The binder covered a largely hydrophobic patch on a bacterial response regulator transcription factor, made up of a helical face and a neighbouring loop. It was an 85-residue minibinder and met this surface mainly with its second and third helices.

Target sequence: MTRLLLLDDERVNGELLKLSLEMDGYTVTLCPGLSHARAAITADVSAFIIDHYLGQGETGLELLQEIRQGQTAAAPDSFVIVTSGDDRREEEALASGANMFLLKPFSPLKLSESIHQHLASSS

Starting binder sequence: NNLSNKKFKKLTKKEKKKYRKKFKKIYKEIKKLVKAFKDEPQILVVLEFLLEKISNILKYGVTDDAEVKVKALEKIIKILKKALQ

Here is the predicted structure of the unmutated complex.
């Protein structure tokens, strides 16, 4: 059972991505904001999909940095994909320690394949 | 893995035919939603992905998890229709 955490404050997009990943066999915890994500992280989360912009001045990079600094239940080297509609965020996301950046619009197929490739290489 | 696994009982041929009709109806509803969300690129890409998944179900046959998939797709259609209000 592969568990994913999806951090996305846009309800419709989050629910659609969650459904798409679940149809590919993942278990997805959808979090609408940083507080929900911090409360939901467990050590068995296999990958994180984190939207960069979360509204109200918050960014998903805050959670990424907390993960990398060992401040969550997740392993500090957890696989993290950052997503954004703004390609200027890619350099910042990778510099903050993201394993991958996906520019919107991206296919759920691309997302699922990227996660699968990571999990297959780390077994 | 948990209590929800009981939902995957083997479907009869008649039940598979019933769910196939539901997948066809869902397919048509999602195609209409694609037109309604033409200004939302990320939603469109996900809707096209869902259409492909349903097309494969219709081509290769309904599986025993059909009820769970139909309920999930019907929930998404409700969410999308509400968002169009």
């Amino acid at each position: 059972m592969t568990r994913l955490l999806l951090l996305d404050d846009e309800r419709v997009n989050g629910e659609l991505l969650k459904l798409s990943l679940e149809m590919d066999g993942y278990t997805v915890t959808l979090c609408p904001g940083l507080s929900h994500a911090r409360a939901a992280i467990t050590a068995d989360v296999s990958a994180f999909i984190i939207d960069h912009y979360l509204g109200q001045g918050e960014t998903g990079l805050e959670l990424l940095q907390e993960i990398r600094q060992g401040q969550t239940a997740a392993a500090p080297d957890s696989f993290v994909i950052v997503t954004s509609g703004d390609d200027r965020r890619e350099e910042e996301a990778l510099a903050s320690g993201a394993n991958m950046f996906l520019l919107k619009p991206f296919s759920p197929l691309k997302l699922s394949e990227s996660i699968h490739q990571h999990l297959a290489s780390s077994s | 893995n948990n209590l929800s696994n009981k939902k995957f009982k083997k479907l009869t041929k008649k039940e598979k035919k019933k769910y196939r009709k539901k997948f066809k109806k869902i397919y048509k509803e999602i195609k209409k939603l694609v037109k309604a969300f033409k200004d939302e690129p990320q939603i469109l890409v996900v809707l096209e992905f869902l259409l492909e998944k349903i097309s494969n179900i219709l081509k290769y046959g309904v599986t025993d998890d059909a009820e769970v998939k139909v309920k999930a797709l019907e929930k998404i259609i409700k969410i999308l229709k509400k968002a169009l209000q």

All structures and binding effects described here were computed, and none was measured. Each variant was compared with the parent sequence, meaning the best design up to that point.

The first variant changed binder glutamine 42 to leucine, and its predicted binding resembled the parent's. In helix 2, Gln42 had rested against target Phe106 and hydrogen-bonded to its backbone. Leucine could not make that bond and lay against target Lys104 and Pro105 in a shifted pose, where new contacts may have offset those lost. Glutamine was retained.

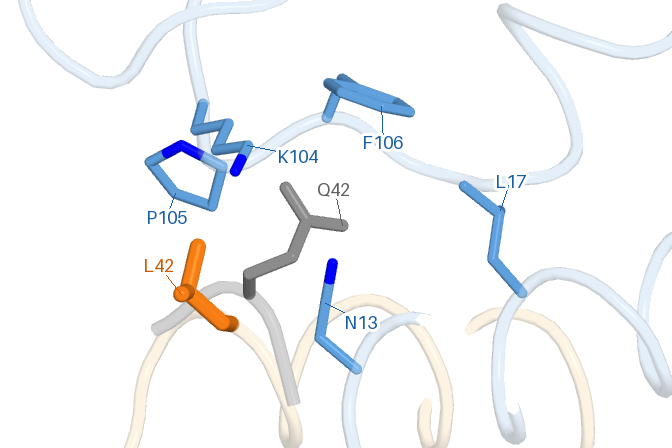
Glutamine 42 to leucine near target Lys104, Pro105 and Phe106, with the old side chain gray, the new one orange and target residues blue. These views use one predicted model apiece and draw its polar contacts as dashes; the text follows the consensus of the predictions, so the two can differ.

When valine 45 was swapped to serine, predicted affinity went up. This helix 2 valine had leaned on target Pro105 and Ser107, whereas serine hydrogen-bonded to the backbone of Phe106 and Ser107. A small polar side chain plausibly suited the loop's exposed backbone, and binder Leu50, Lys69 and Ala72 also came to touch target Met23. This variant became the parent sequence.

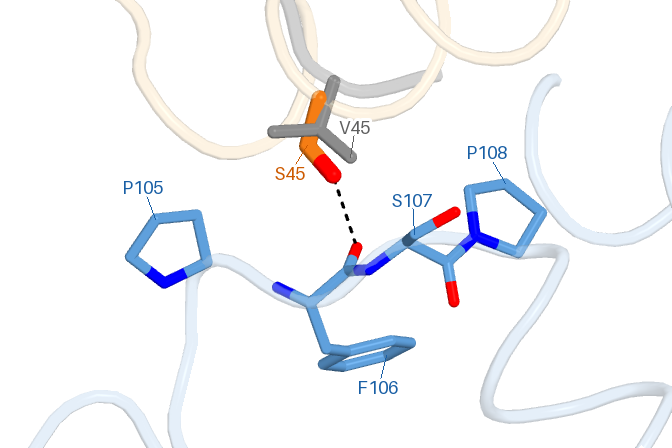
Valine 45 to serine beside target Pro105, Phe106, Ser107 and Pro108.

With leucine 50 to methionine, alanine 72 to valine and isoleucine 76 to aspartate, modelled binding was far worse than the parent's. Position 50 left target Met23, while Val72 in helix 3 added Leu19 to its Met23 contact. Asp76 gave up Leu19 and placed a charge against Leu16, and binder Lys53 lost its salt bridge to target Asp24. A carboxylate on so nonpolar a surface was a likely cost, although no swap was tested alone.

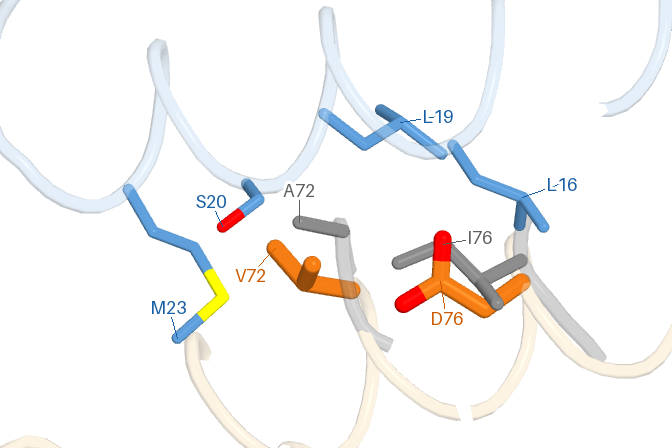
Isoleucine 76 to aspartate and alanine 72 to valine, with target Leu16, Leu19 and Met23.

Combining glutamine 42 to alanine, lysine 69 to arginine and leucine 80 to phenylalanine was predicted to leave a much weaker binder. The original residues had touched target Phe106, Met23 and Leu16, respectively. The variant could not be placed reliably on the target, so its contacts offered no explanation.

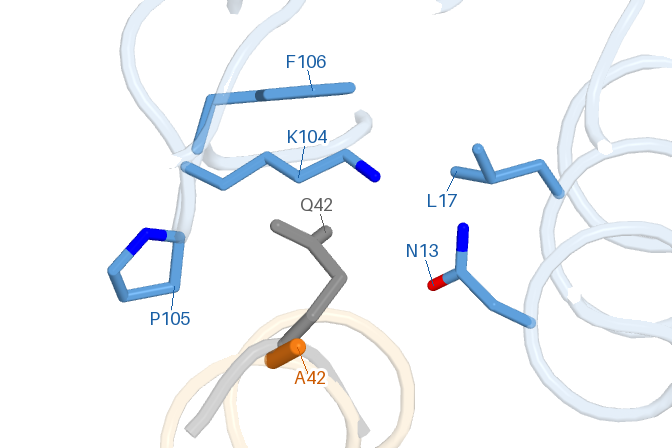
Glutamine 42 to alanine, shown with target Lys104, Pro105 and Phe106.

After lysine 75 to arginine, in helix 3, computed binding was reduced. Lysine had lain along target Leu19. Arginine instead formed a salt bridge with Glu15 but approached the like-charged Arg11, and binder Leu50, Ala72 and Leu73 came away from target Met23. In this pose, repulsion and lost packing seemed to outweigh the new ion pair.

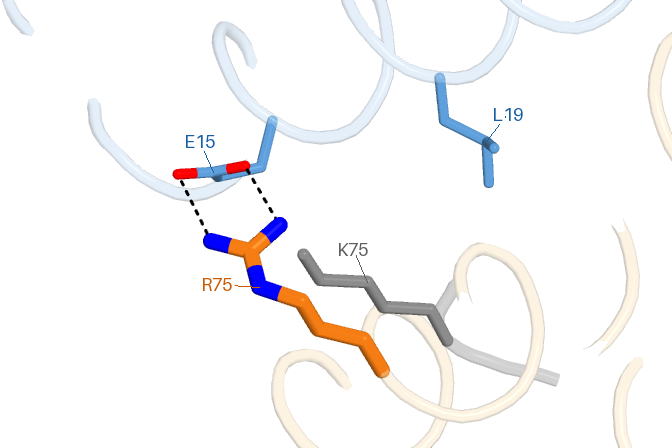
Lysine 75 to arginine beside target Glu15 and Leu19.

Predicted binding by the leucine 50 to histidine variant surpassed that of the parent. Leucine had contacted target Met23; histidine kept that contact, extended over Ser20 and hydrogen-bonded to it. A flat ring probably covered this partly polar spot more fully. Histidine was carried forward alongside Ser45.

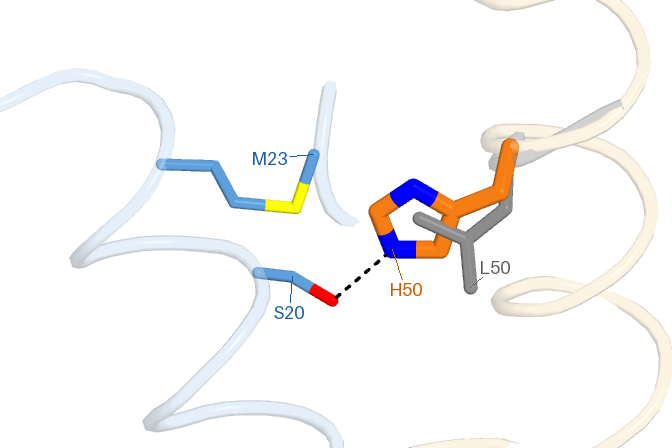
Leucine 50 to histidine, with target Ser20 and Met23.

Under glutamine 42 to phenylalanine, expected affinity went down. The ring spread across target Asn13, Leu17, Pro105 and Phe106 but gave up the backbone hydrogen bond. Leucine had lost that bond without a net penalty, so the ring's bulk or shape may also have mattered.

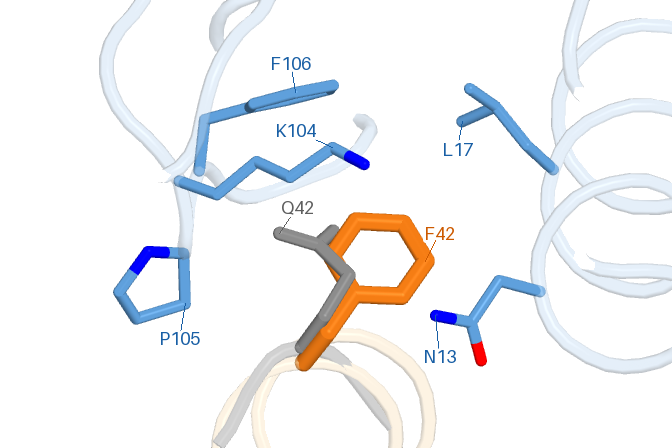
Glutamine 42 to phenylalanine among target Asn13, Leu17, Pro105 and Phe106.

Lysine 75 to arginine was tried again, now with His50 present, and modelled binding was on par with the parent's. This time arginine lay along target Leu19 just as lysine did, suggesting that its earlier cost had depended on the surrounding sequence and pose. Lysine stayed.

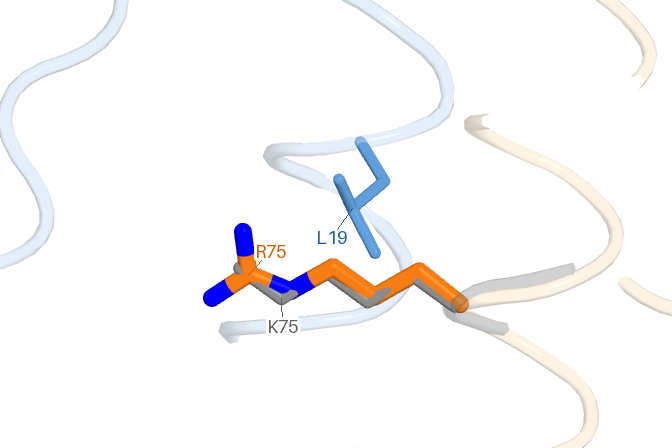
Lysine 75 to arginine next to target Leu19.

Swapping glutamine 42 to leucine, leucine 73 to phenylalanine and leucine 80 to tryptophan gave a far weaker predicted binder. The two helix 3 leucines had rested on target Met23 and Leu16. No trustworthy pose emerged, but since Leu42 had been tolerated in the starting design, crowding by the aromatic side chains was a reasonable suspicion.

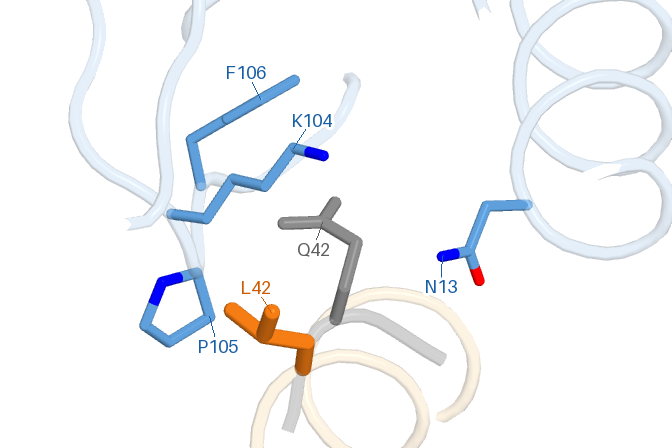
Glutamine 42 to leucine near target Lys104, Pro105 and Phe106, with the variant laid onto the earlier design's pose.

Computed binding after leucine 3 to phenylalanine was essentially unchanged. This residue, in the binder's N-terminal loop, moved from target Met23 and Gly25 to Asp24 and Gly25. It appeared to trade one peripheral contact for another, and the swap was not kept.

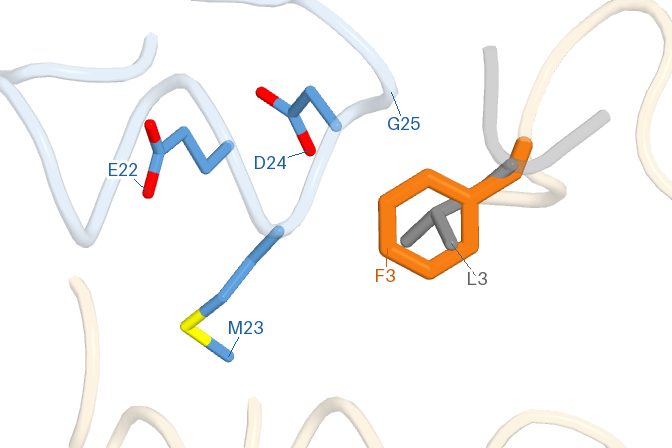
Leucine 3 to phenylalanine by target Met23, Asp24 and Gly25.

The valine 46 to glycine variant trailed the parent by a wide margin in predicted binding. Valine had reached from helix 2 to both target Leu16 and Pro108, which glycine hardly contacted, and binder His50 lost its Ser20 hydrogen bond and its hold on Met23. Glycine probably left a gap in the hydrophobic centre of the interface and may also have loosened the helix.

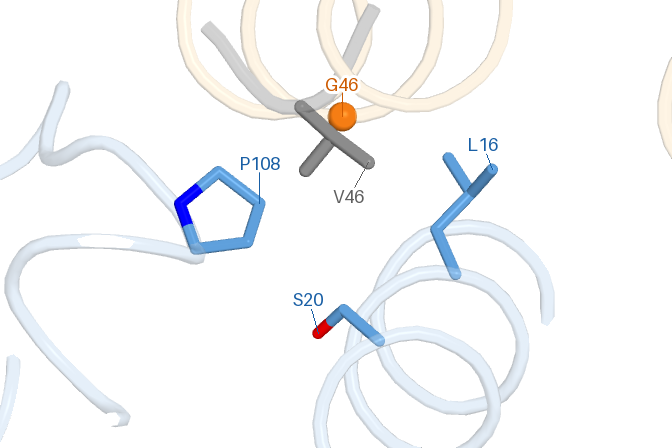
Valine 46 to glycine, with target Leu16, Ser20 and Pro108.

With asparagine 1 changed to serine, predicted affinity held steady. Asparagine had touched target Asp24, which serine only grazed, so this terminal contact seemed to contribute little. The parent sequence stood.

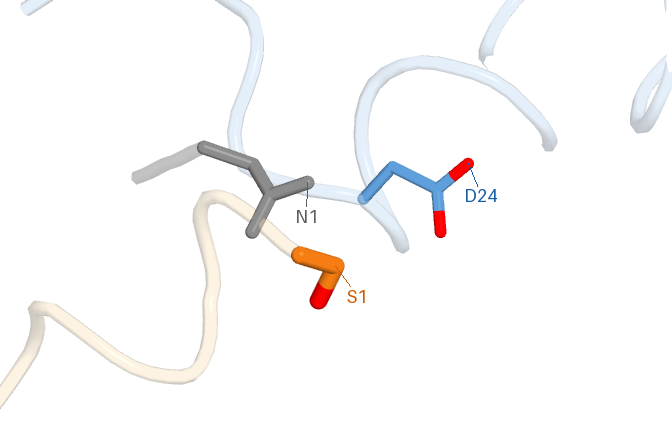
Asparagine 1 to serine near target Asp24, with the old binder laid onto the new pose.

Following lysine 75 to leucine, modelled binding again matched the parent's. Leucine rested on target Leu19 as lysine had, implying that the contact relied on the hydrocarbon part of the side chain and did not need its charge. The swap was set aside.

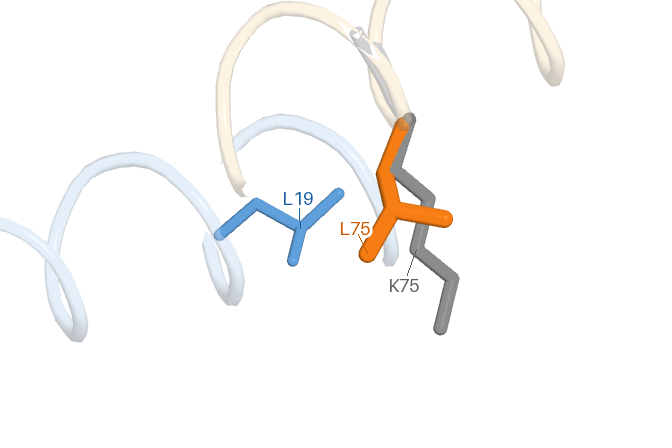
Lysine 75 to leucine against target Leu19.

Introducing alanine 72 to isoleucine, isoleucine 76 to valine and alanine 83 to valine, all in helix 3, produced a stronger predicted binder. Where alanine had touched target Met23, Ile72 spanned Leu19, Glu22 and Met23. Val76 kept Leu19 but released Leu16, and Val83 settled on Val12, which alanine had only skimmed. In helix 2, Phe49 gained contact with target Ser20 and Met23, while Ser45 lost its hydrogen bond to Phe106. The redistributed hydrophobic bulk probably fitted the target helix better, though no single swap could be credited. All three entered the parent sequence.

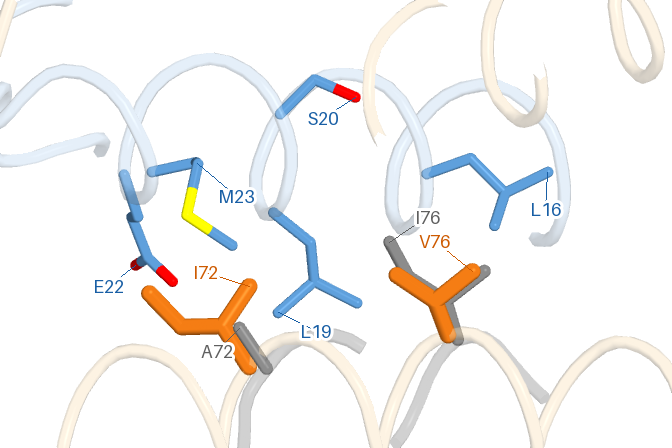
Alanine 72 to isoleucine and isoleucine 76 to valine, facing target Leu16, Leu19, Glu22 and Met23.

After serine 45 to threonine, isoleucine 72 to lysine and leucine 80 to phenylalanine, computed binding was greatly reduced. Threonine, like serine in this parent, merely brushed the target loop, and Phe80 added Val12 to its Leu16 contact. Lys72 formed a salt bridge with Glu22 but abandoned Leu19 and Met23, and binder Phe49 withdrew from target Ser20, Met23 and Asp24. The ion pair seemed a poor exchange for that packing, although the other swaps may have shared the blame.

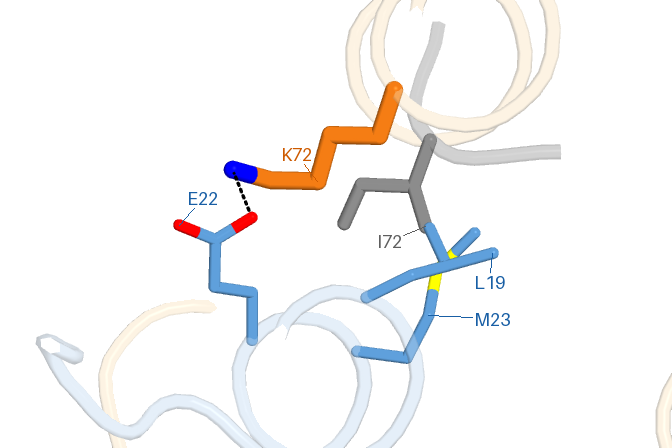
Isoleucine 72 to lysine, with target Leu19, Glu22 and Met23.

Predicted binding by the histidine 50 to phenylalanine variant resembled the parent's. Phenylalanine forfeited the hydrogen bond to target Ser20, yet still covered Ser20 and Met23 and also reached Leu19. Extra packing could apparently stand in for the bond, pointing to the ring as the useful shared feature. Histidine remained.

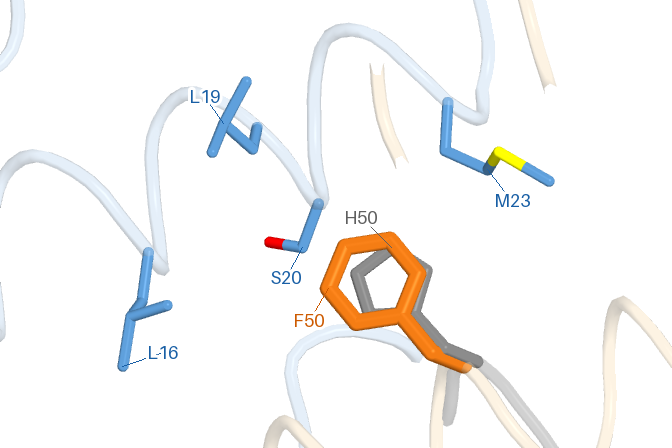
Histidine 50 to phenylalanine beside target Leu19, Ser20 and Met23.

Under asparagine 1 to tyrosine, expected affinity stayed level. Asparagine had scarcely reached target Asp24 in this parent, and tyrosine lay against His116 instead. The terminus again seemed to matter little, and the swap was not adopted.

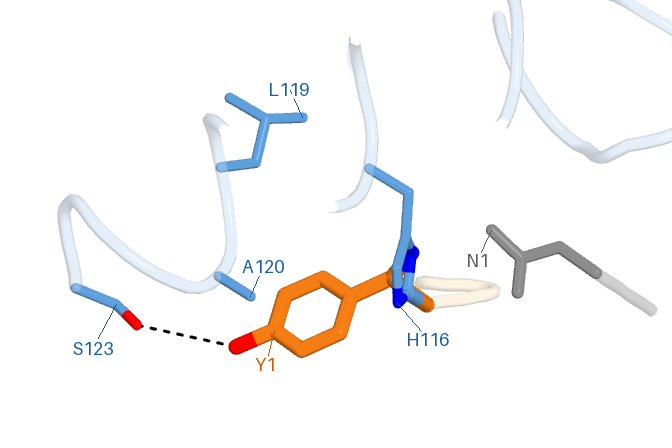
Asparagine 1 to tyrosine near target His116, Leu119 and Ala120, with the old binder laid onto the new pose.

The best design overall therefore carried Ser45, His50, Ile72, Val76 and Val83. It was predicted to bind far better than the starting design, with a confidently modelled interface.

Final binder sequence: NNLSNKKFKKLTKKEKKKYRKKFKKIYKEIKKLVKAFKDEPQILSVLEFHLEKISNILKYGVTDDAEVKVKILEKVIKILKKVLQ

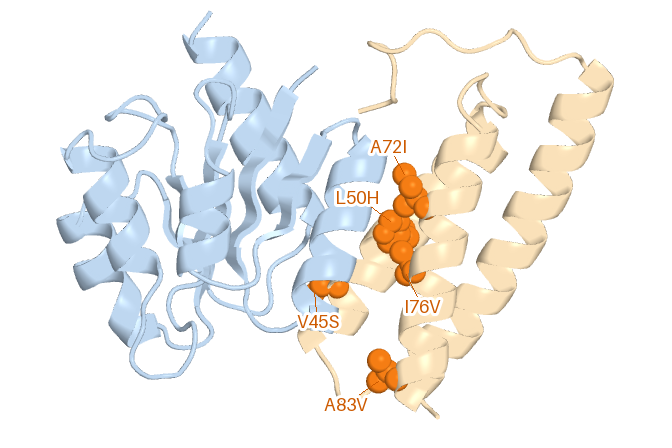
The final complex, with the target pale blue, the binder pale orange and the side chains that differ from the start as orange spheres.

Overall, the predictions favored close hydrophobic coverage of target Leu16, Leu19, Met23 and Pro108. On binder helix 2, this meant valine at 46, Phe49 reaching from target Ser20 and Met23 to Pro108 and Leu109, and a ring at 50, either histidine or phenylalanine. On helix 3, it meant the aliphatic set of Ile72, Leu73, Val76, Leu80 and Val83. Polar residues suited the margins: Gln42 bonded to the target's Phe106 backbone, Lys53 paired with target Asp24, and serine was preferred to valine at 45, although its hydrogen bonds did not persist. Binder positions 1 and 3 tolerated the swaps tried, as did 75 once His50 was present.

The predictions disfavored glycine at 46 and phenylalanine at 42. Variants with a charge at 72 or 76, or an aromatic residue at 73 or 80, also fared poorly, although those swaps were only seen in combination. New salt bridges to target Glu15 or Glu22 did not make up for lost packing on Leu19 and Met23.